Mutating a minibinder against Streptomyces thioredoxin

The target is the thiol reductase thioredoxin from Streptomyces.

Target sequence: MAVTAITSLDHFREVIEGSTPALIGFWAAWNEPWRRMDPSFESVSNEEGSAKVAFYTVNLDDHQDIAQEAGTQVIPTLLLHKDGTRTDGVNGAHPDHLKRLVEEGSSL

Starting binder sequence: NEEELDDGGLSEDELLALIKQRGFRKEIEPEKRRFVKNTVTLEERNRFLRRARELFRKKVGPISEKKFRRLMIRLMREMAEEIEKEQ

Co-folded model of the target and the binder:
């Protein structure tokens, strides 16, 4: 499954209100913790066990309005949403928590 | 292309050469290392970028916010690579 970039507030709202669990990675340029985790994010998105979760990214250098709407204050952050509800999230670049969030999203 | 050009017409390569000549790179290095290696807040990052752009204006010259962000991406990648080689 491809990781999709969210580039508008309308798209972000559609994603978080949807019935498909959405795992969203919030990142910014030249941040090494995200740079090191990015390959894991893409790799996990292609695993069979992740098929129930849609994967997205938001570039916060270009979309601070989305960051404000999402309520994220730190870079990087992973957030999990379904049906308009933020169900979980992790601050920082933690690959082990990425898999936990995907397992959680798959059971929603 | 939504960018406005307000940097006096210099290319990114020319700007990179000027920041070295004018000491801009040295001035930001301690804070840059922190923002490269760590989880940071958006507020801290935005404050750093504003301070860095004002310093750039003093040391080098005027630059749009968008052009400055692109320049910082290139500079920070170079500096991150240098940090890795020091290991």
């Amino acid at each position: 499954m491809a990781v999709t970039a969210i580039t508008s507030l309308d798209h972000f709202r559609e994603v978080i209100e949807g019935s498909t669990p959405a795992l969203i990675g919030f990142w910014a340029a030249w941040n090494e913790p995200w740079r090191r985790m990015d390959p894991s994010f893409e790799s996990v998105s292609n695993e069979e066990g992740s098929a129930k979760v849609a994967f997205y990214t938001v570039n916060l250098d270009d979309h601070q309005d989305i960051a404000q709407e999402a309520g994220t204050q730190v870079i990087p952050t992973l957030l999990l949403h379904k049906d308009g509800t933020r169900t979980d999230g992790v601050n920082g670049a933690h690959p082990d928590h990425l898999k936990r969030l995907v397992e959680e999203g798959s059971s929603l | 292309n939504e960018e406005e050009l307000d940097d006096g017409g210099l290319s990114e390569d020319e700007l990179l050469a000027l920041i070295k000549q004018r000491g801009f790179r040295k001035e930001i290095e301690p804070e840059k290392r922190r923002f490269v290696k760590n989880t940071v807040t958006l507020e801290e990052r935005n404050r750093f970028l504003r301070r860095a752009r004002e310093l750039f204006r003093k040391k080098v010259g005027p630059i749009s916010e968008k052009k400055f962000r692109r320049l910082m991406i290139r500079l920070m990648r170079e500096m991150a690579e240098e940090i890795e080689k020091e290991q």

All structures and effects on binding are computed from a model's assessment of the interface, and none is measured.

Trial 1. Problem: In a binder loop, V40 makes a backbone-to-backbone hydrogen bond with target I75. Can you assess whether V to L at position 40 makes a better or a worse predicted binder? Solution: A worse one, so the starting design remains the incumbent, the best design so far. The model cannot place the variant confidently on the target. Valine branches next to the backbone and favors extended conformations, so it may support this pairing better than leucine does.

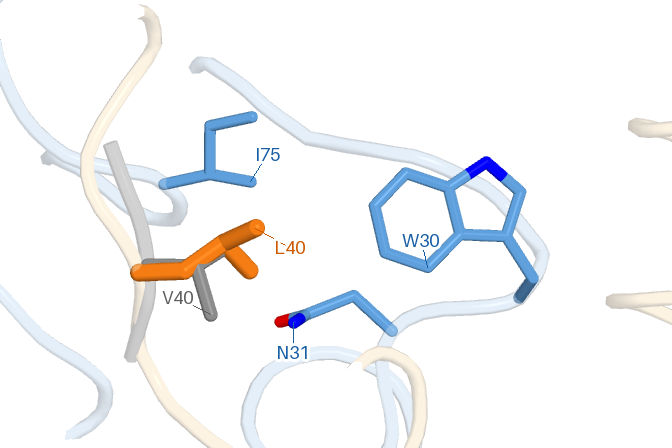
V to L at position 40 near target W30, N31 and I75, with the old side chain gray, the new one orange and target residues blue. Each close-up shows one of several predicted models, with close polar atoms joined by dashes; a bond that most other predictions lack is treated as absent in the text.

Trial 2. Problem: T39, in the same binder loop, rests against target V74 and P76. Say whether T to L at position 39 raises predicted binding. Solution: It doesn't; it lowers it, and the incumbent stays. No reliable bound arrangement emerges. Although the neighboring target residues are nonpolar, leucine may be too long for the space or may reshape the loop.

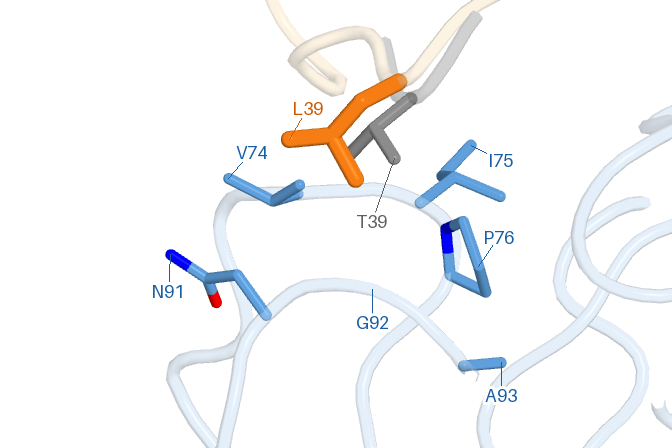
T to L at position 39, with target V74, I75, P76 and G92.

Trial 3. Problem: V36, in binder helix 2, hydrogen bonds through its backbone to the backbone of target E32. Would V to P at position 36 be expected to improve on the incumbent? Solution: No, it is a predicted setback and is dropped. The variant's position on the target is uncertain. Proline lacks an amide hydrogen and restricts the backbone, and either property could disturb the helix or its bond to the target.

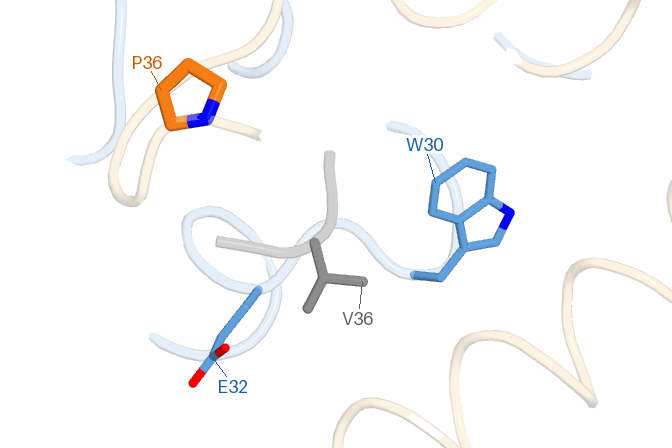
V to P at position 36, laid onto the earlier design's pose, with target W30 and E32.

Trial 4. Problem: R45, in binder helix 3, lies against target A28 and W30, hydrogen bonds to the backbone of target A29 and forms a salt bridge with target D61. Does R to L at position 45 make a better or a worse predicted binder? Solution: Neither; it stays comparable, and the incumbent is kept. Binder L45 touches only target W30. Binder N38 gains contact with target G92 and A93, including a hydrogen bond to the latter's backbone, but loses its bond to target N31. Binder V36 loses its bond to target E32, and binder T39 leaves target V74. The arginine's polar contacts may be dispensable, or the gains may offset the losses.

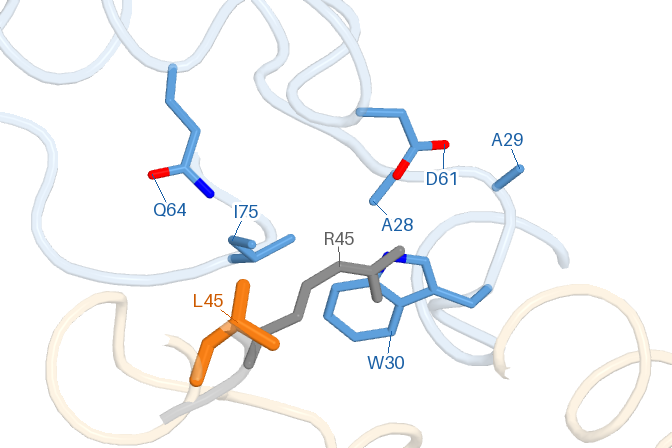
R to L at position 45, with target A28, A29, W30 and D61.

Trial 5. Problem: M72, in binder helix 4, only grazes target W30. Say whether M to R at position 72 raises modelled binding. Solution: It doesn't; it lowers it, and methionine stays. The model finds no convincing way to dock the variant. So faint a contact hardly explains the result, though a charge here might disturb the binder's own packing.

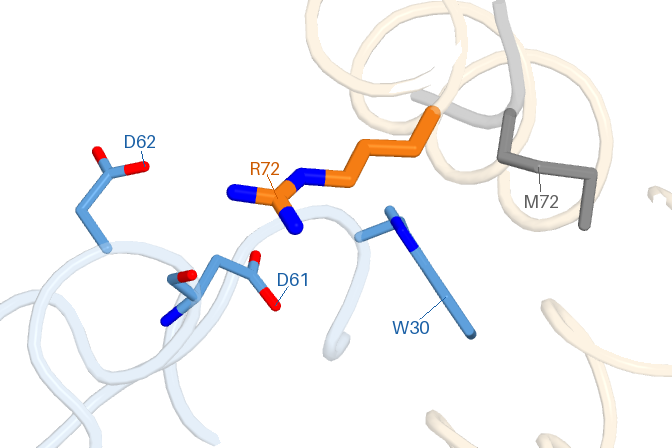
M to R at position 72, laid onto the earlier design's pose, with target W30, D61 and D62.

Trial 6. Problem: I19, in binder helix 1, has no consistent contact with the target. Would swapping the incumbent for the variant with I to L at position 19 improve predicted binding? Solution: No, it is a setback, and the incumbent holds. The modelled complex becomes unreliable. Target contacts offer no explanation; isoleucine's shape may matter to the binder's fold.

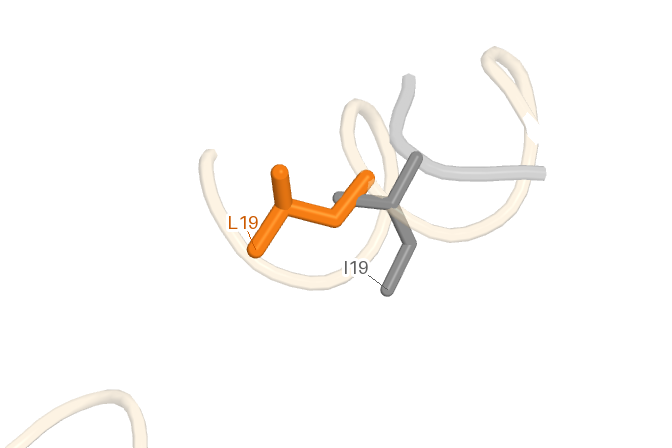
I to L at position 19, with no target residue close enough to be drawn.

Trial 7. Problem: N46, in binder helix 3, hydrogen bonds to target Q64. Can you judge whether N to L at position 46 gives a better or a worse binder in the model? Solution: A worse one, so asparagine is retained. The variant has no dependable placement. Leucine is similar in size, but its side chain cannot hydrogen bond, which suggests that target Q64 prefers a polar partner here.

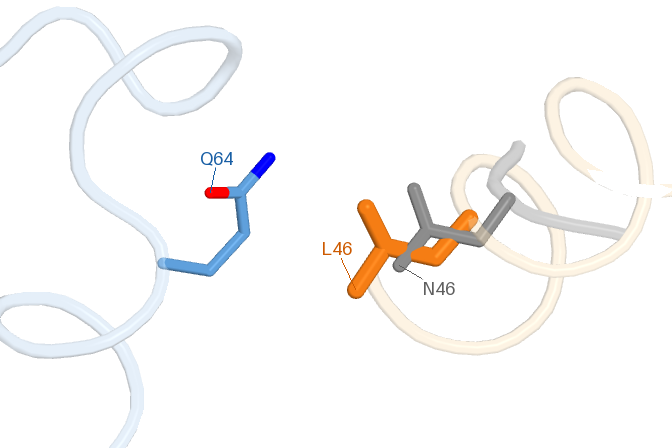
N to L at position 46, with target Q64.

Trial 8. Problem: S11 lies in a binder loop and makes no lasting target contact. Say whether S to T at position 11 raises predicted binding. Solution: It doesn't; predicted binding is flat, and the mutation is not carried forward. Threonine likewise makes no regular contact, so its extra methyl group probably has little to act on.

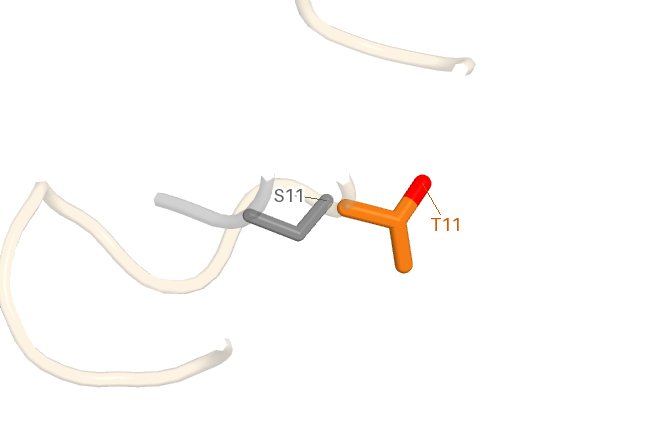
S to T at position 11, with no target residue near enough to show.

Trial 9. Problem: L42, in binder helix 3, sits against target L60 and I75, and its backbone hydrogen bonds to that of target Q73. Would L to W at position 42 be expected to improve on the incumbent? Solution: Yes, it is a predicted improvement and becomes the incumbent. Binder W42 still touches target L60 and I75, and also lies against target Q64, A67 and Q73. A hydrogen bond to target T72 appears in place of the backbone bond. Binder V40 and R45 gain packing against target I75, and binder I73 against target D61, while binder R45 loses its contacts with target A28, A29 and W30. The broad indole ring probably covers this patch more fully than leucine, and it brings a hydrogen bond donor as well.

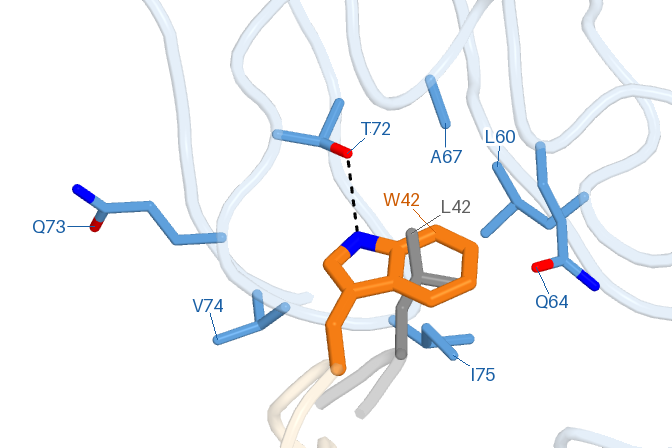
L to W at position 42, with target L60, Q64, A67, T72, Q73 and I75.

Trial 10. Problem: In the incumbent, which now carries W42, binder V36 still pairs its backbone with that of target E32. Does V to I at position 36 make a better or a worse predicted binder? Solution: A worse one, and valine stays. Isoleucine keeps the same hydrogen bond, so the contacts do not explain the decline. Its extra bulk may be awkward at this point in helix 2.

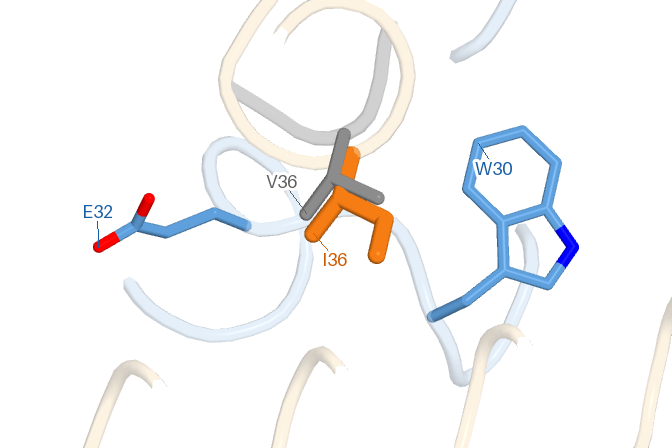
V to I at position 36, with target W30 and E32.

Trial 11. Problem: M76, in binder helix 4, presses against target W30. Say whether M to Y at position 76 raises computed binding. Solution: It doesn't; it lowers it sharply, and the incumbent stands. The model no longer settles on a trustworthy complex. Flexible methionine can probably mold itself to the target's tryptophan in a way that a rigid, hydroxyl-tipped ring cannot.

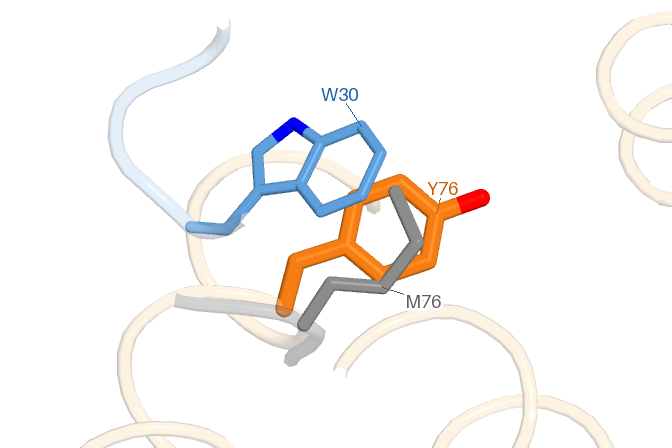
M to Y at position 76, with target W30.

Trial 12. Problem: A80, in binder helix 4, touches target W30 and R35. Would replacing the incumbent with the variant carrying A to Q at position 80 improve predicted binding? Solution: No, it is a setback and is not adopted. The docking is too uncertain to show new contacts. Glutamine may put a polar amide beside the target's tryptophan without finding hydrogen bonds to repay the loss of surrounding water.

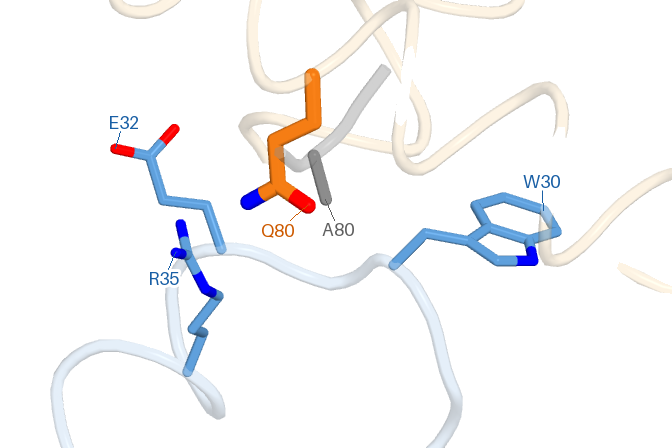
A to Q at position 80, with target W30, E32 and R35.

Trial 13. Problem: R77, in binder helix 4, leans on target A29. Can you assess whether R to V at position 77 makes a better or a worse predicted binder? Solution: A far worse one, so arginine stays. The variant cannot be positioned with confidence. Valine lacks arginine's reach and charge and is less suited to a helix, and any of these differences could contribute.

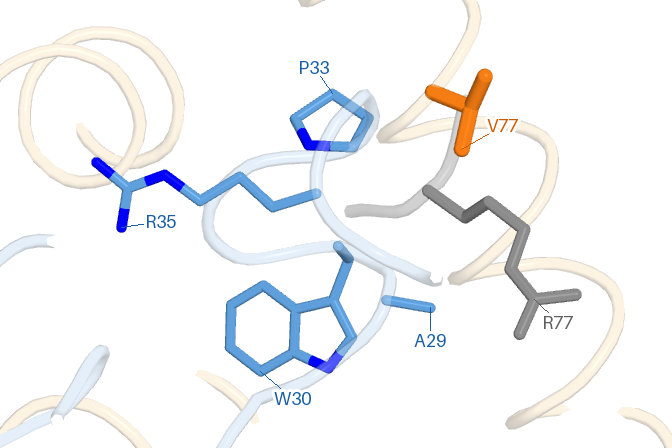
R to V at position 77, with target A29, W30, P33 and R35.

Trial 14. Problem: Binder V36 links helix 2 to target E32 by a hydrogen bond between backbones. Say whether V to L at position 36 raises predicted binding. Solution: It doesn't; it lowers it greatly, and the incumbent is unchanged. No credible binding geometry emerges. Leucine could in principle make the same backbone bond, so valine's compact shape seems to matter too.

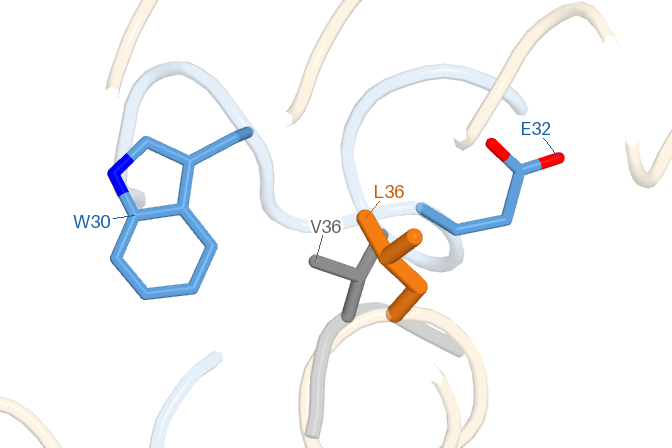
V to L at position 36, with target W30 and E32.

Trial 15. Problem: Binder A80 offers only a methyl side chain where helix 4 meets target W30 and R35. Would A to L at position 80 be expected to improve on the incumbent? Solution: Yes, it is a predicted improvement, and the new incumbent carries W42 and L80. Leucine keeps the contacts with target W30 and R35 and also reaches target E32. It probably fills space against the tryptophan ring and the hydrocarbon stems of the charged residues. The contrast with glutamine suggests that added bulk here should be nonpolar.

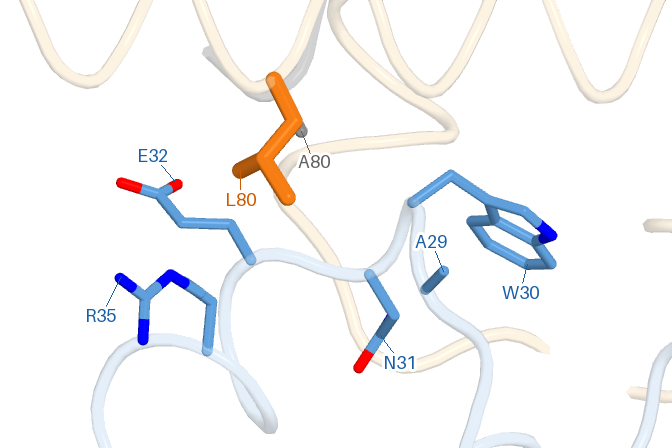
A to L at position 80, with target W30, E32 and R35.

Trial 16. Problem: In this incumbent, binder R77 of helix 4 lies along target A29 and W30. Does R to F at position 77 give a better or a worse binder in the model? Solution: A much worse one, and the mutation is discarded. Where the variant would sit is unclear. Since small and large hydrophobic replacements both fare badly, the position probably benefits from arginine's charge or its flexible length.

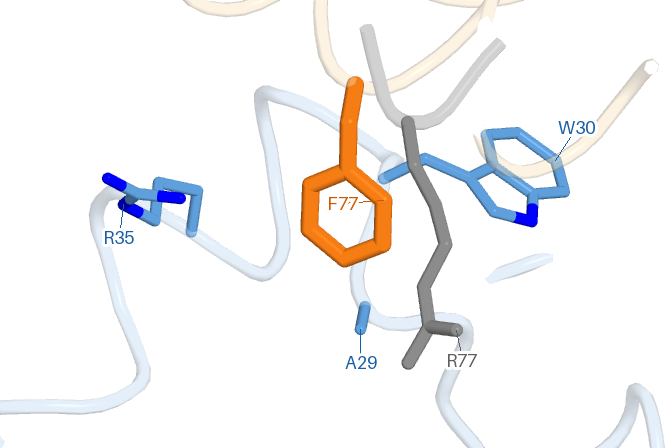
R to F at position 77, with target A29, W30 and R35.

Trial 17. Problem: Binder V36, in helix 2, keeps its backbone hydrogen bond to target E32, which binder L80 now also touches. Say whether V to I at position 36 raises predicted binding in this setting. Solution: It doesn't; it lowers it steeply, and valine again stays. This time the model gives no reliable complex. The penalty is larger than in trial 10, perhaps because binder L80 leaves less room for extra bulk nearby.

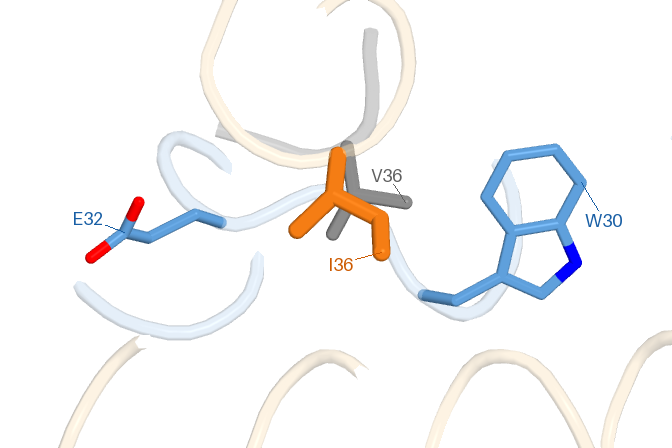
V to I at position 36, shown beside target W30 and E32.

Trial 18. Problem: Binder R45, in helix 3, now rests only against target I75. Would exchanging the incumbent for the variant with R to F at position 45 improve predicted binding? Solution: Yes, it is an improvement, and F45 joins W42 and L80 in the incumbent. The phenylalanine sits against target W30 instead. Binder F35 gains a backbone hydrogen bond to target N31, binder T41 meets target Q73, and binder W42 reaches target Q68, while binder T39 leaves target V74, P76 and G92. An aromatic ring plausibly suits the target's tryptophan. Leucine touches the same residue in trial 4 without a predicted gain, though in a different background, so the ring may not be the whole reason.

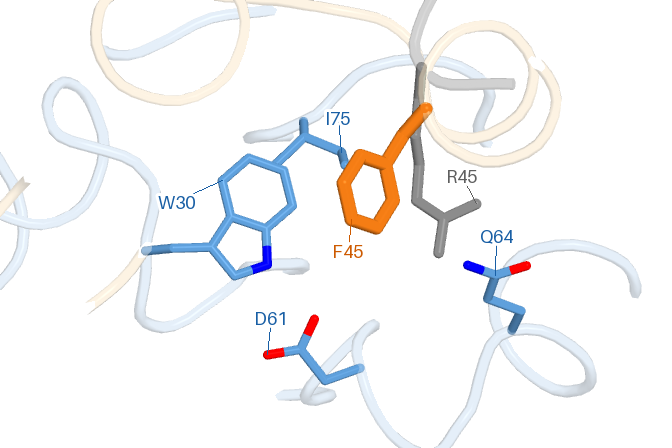
R to F at position 45, with target W30, D61, Q64 and I75.

Trial 19. Problem: Binder W42, in helix 3, contacts target Q64, Q68, Q73 and I75 and hydrogen bonds to the backbones of target T72 and Q73. Can you judge whether W to L at position 42 makes a better or a worse predicted binder? Solution: A far worse one, so tryptophan is kept. Leucine retains contact with target Q64 and I75 and the backbone bond to target Q73, but gives up the packing against target Q68 and Q73 and the bond to target T72. Binder T41 also parts from target Q73, and binder L80 from target R35. Together with trial 9, this suggests that the indole both covers its own patch and steadies the wider interface.

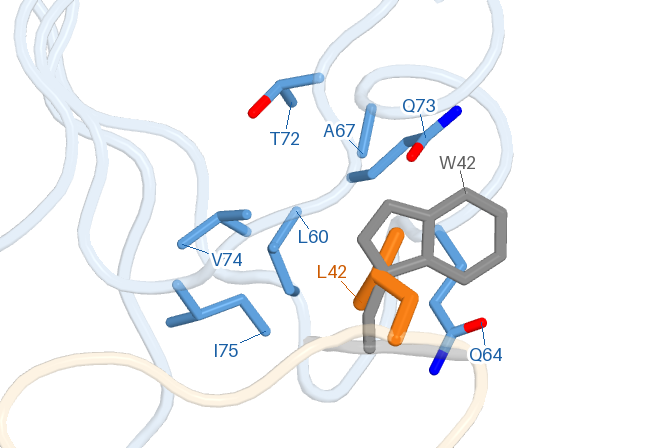
W to L at position 42, with target Q64, T72, Q73 and I75.

The best design overall is the incumbent from trial 18, which carries L to W at position 42, R to F at position 45 and A to L at position 80. It is predicted to bind far better than the starting design, and its interface is modelled with confidence.

Final binder sequence: NEEELDDGGLSEDELLALIKQRGFRKEIEPEKRRFVKNTVTWEEFNRFLRRARELFRKKVGPISEKKFRRLMIRLMREMLEEIEKEQ

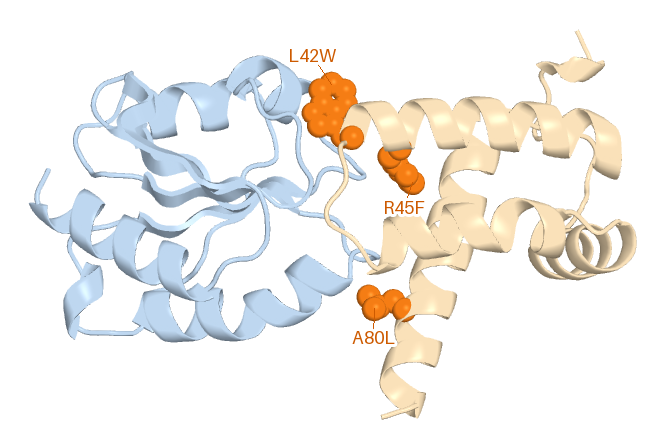
The whole final complex, with the target pale blue, the binder pale orange and the side chains that differ from the start as orange spheres.

The predictions favor a binder that surrounds target W30 with well-fitted, largely nonpolar surfaces, supplied here by binder F45, I73, M76, R77 and L80. Among the residues tried, they prefer an aromatic ring at position 45, flexible methionine at 76, long and charged arginine at 77, and aliphatic leucine at 80. At the patch formed by target Q64, Q68, T72, Q73 and I75, they favor tryptophan at binder position 42, which combines broad packing with a hydrogen bond.

They also favor keeping valine at binder positions 36 and 40, whose backbones pair with target E32 and I75, and a polar side chain at binder position 46 to meet target Q64. Binder F35 and N38 hydrogen bond to target N31, and binder E84 forms a salt bridge with target R35, though no trial tests those positions.

The predictions disfavor adding hydrophobic bulk indiscriminately. The binder substitutions they advise against are proline, isoleucine or leucine at 36; leucine at 19, 39, 40, 42 or 46; arginine at 72; tyrosine at 76; valine or phenylalanine at 77; and glutamine at 80.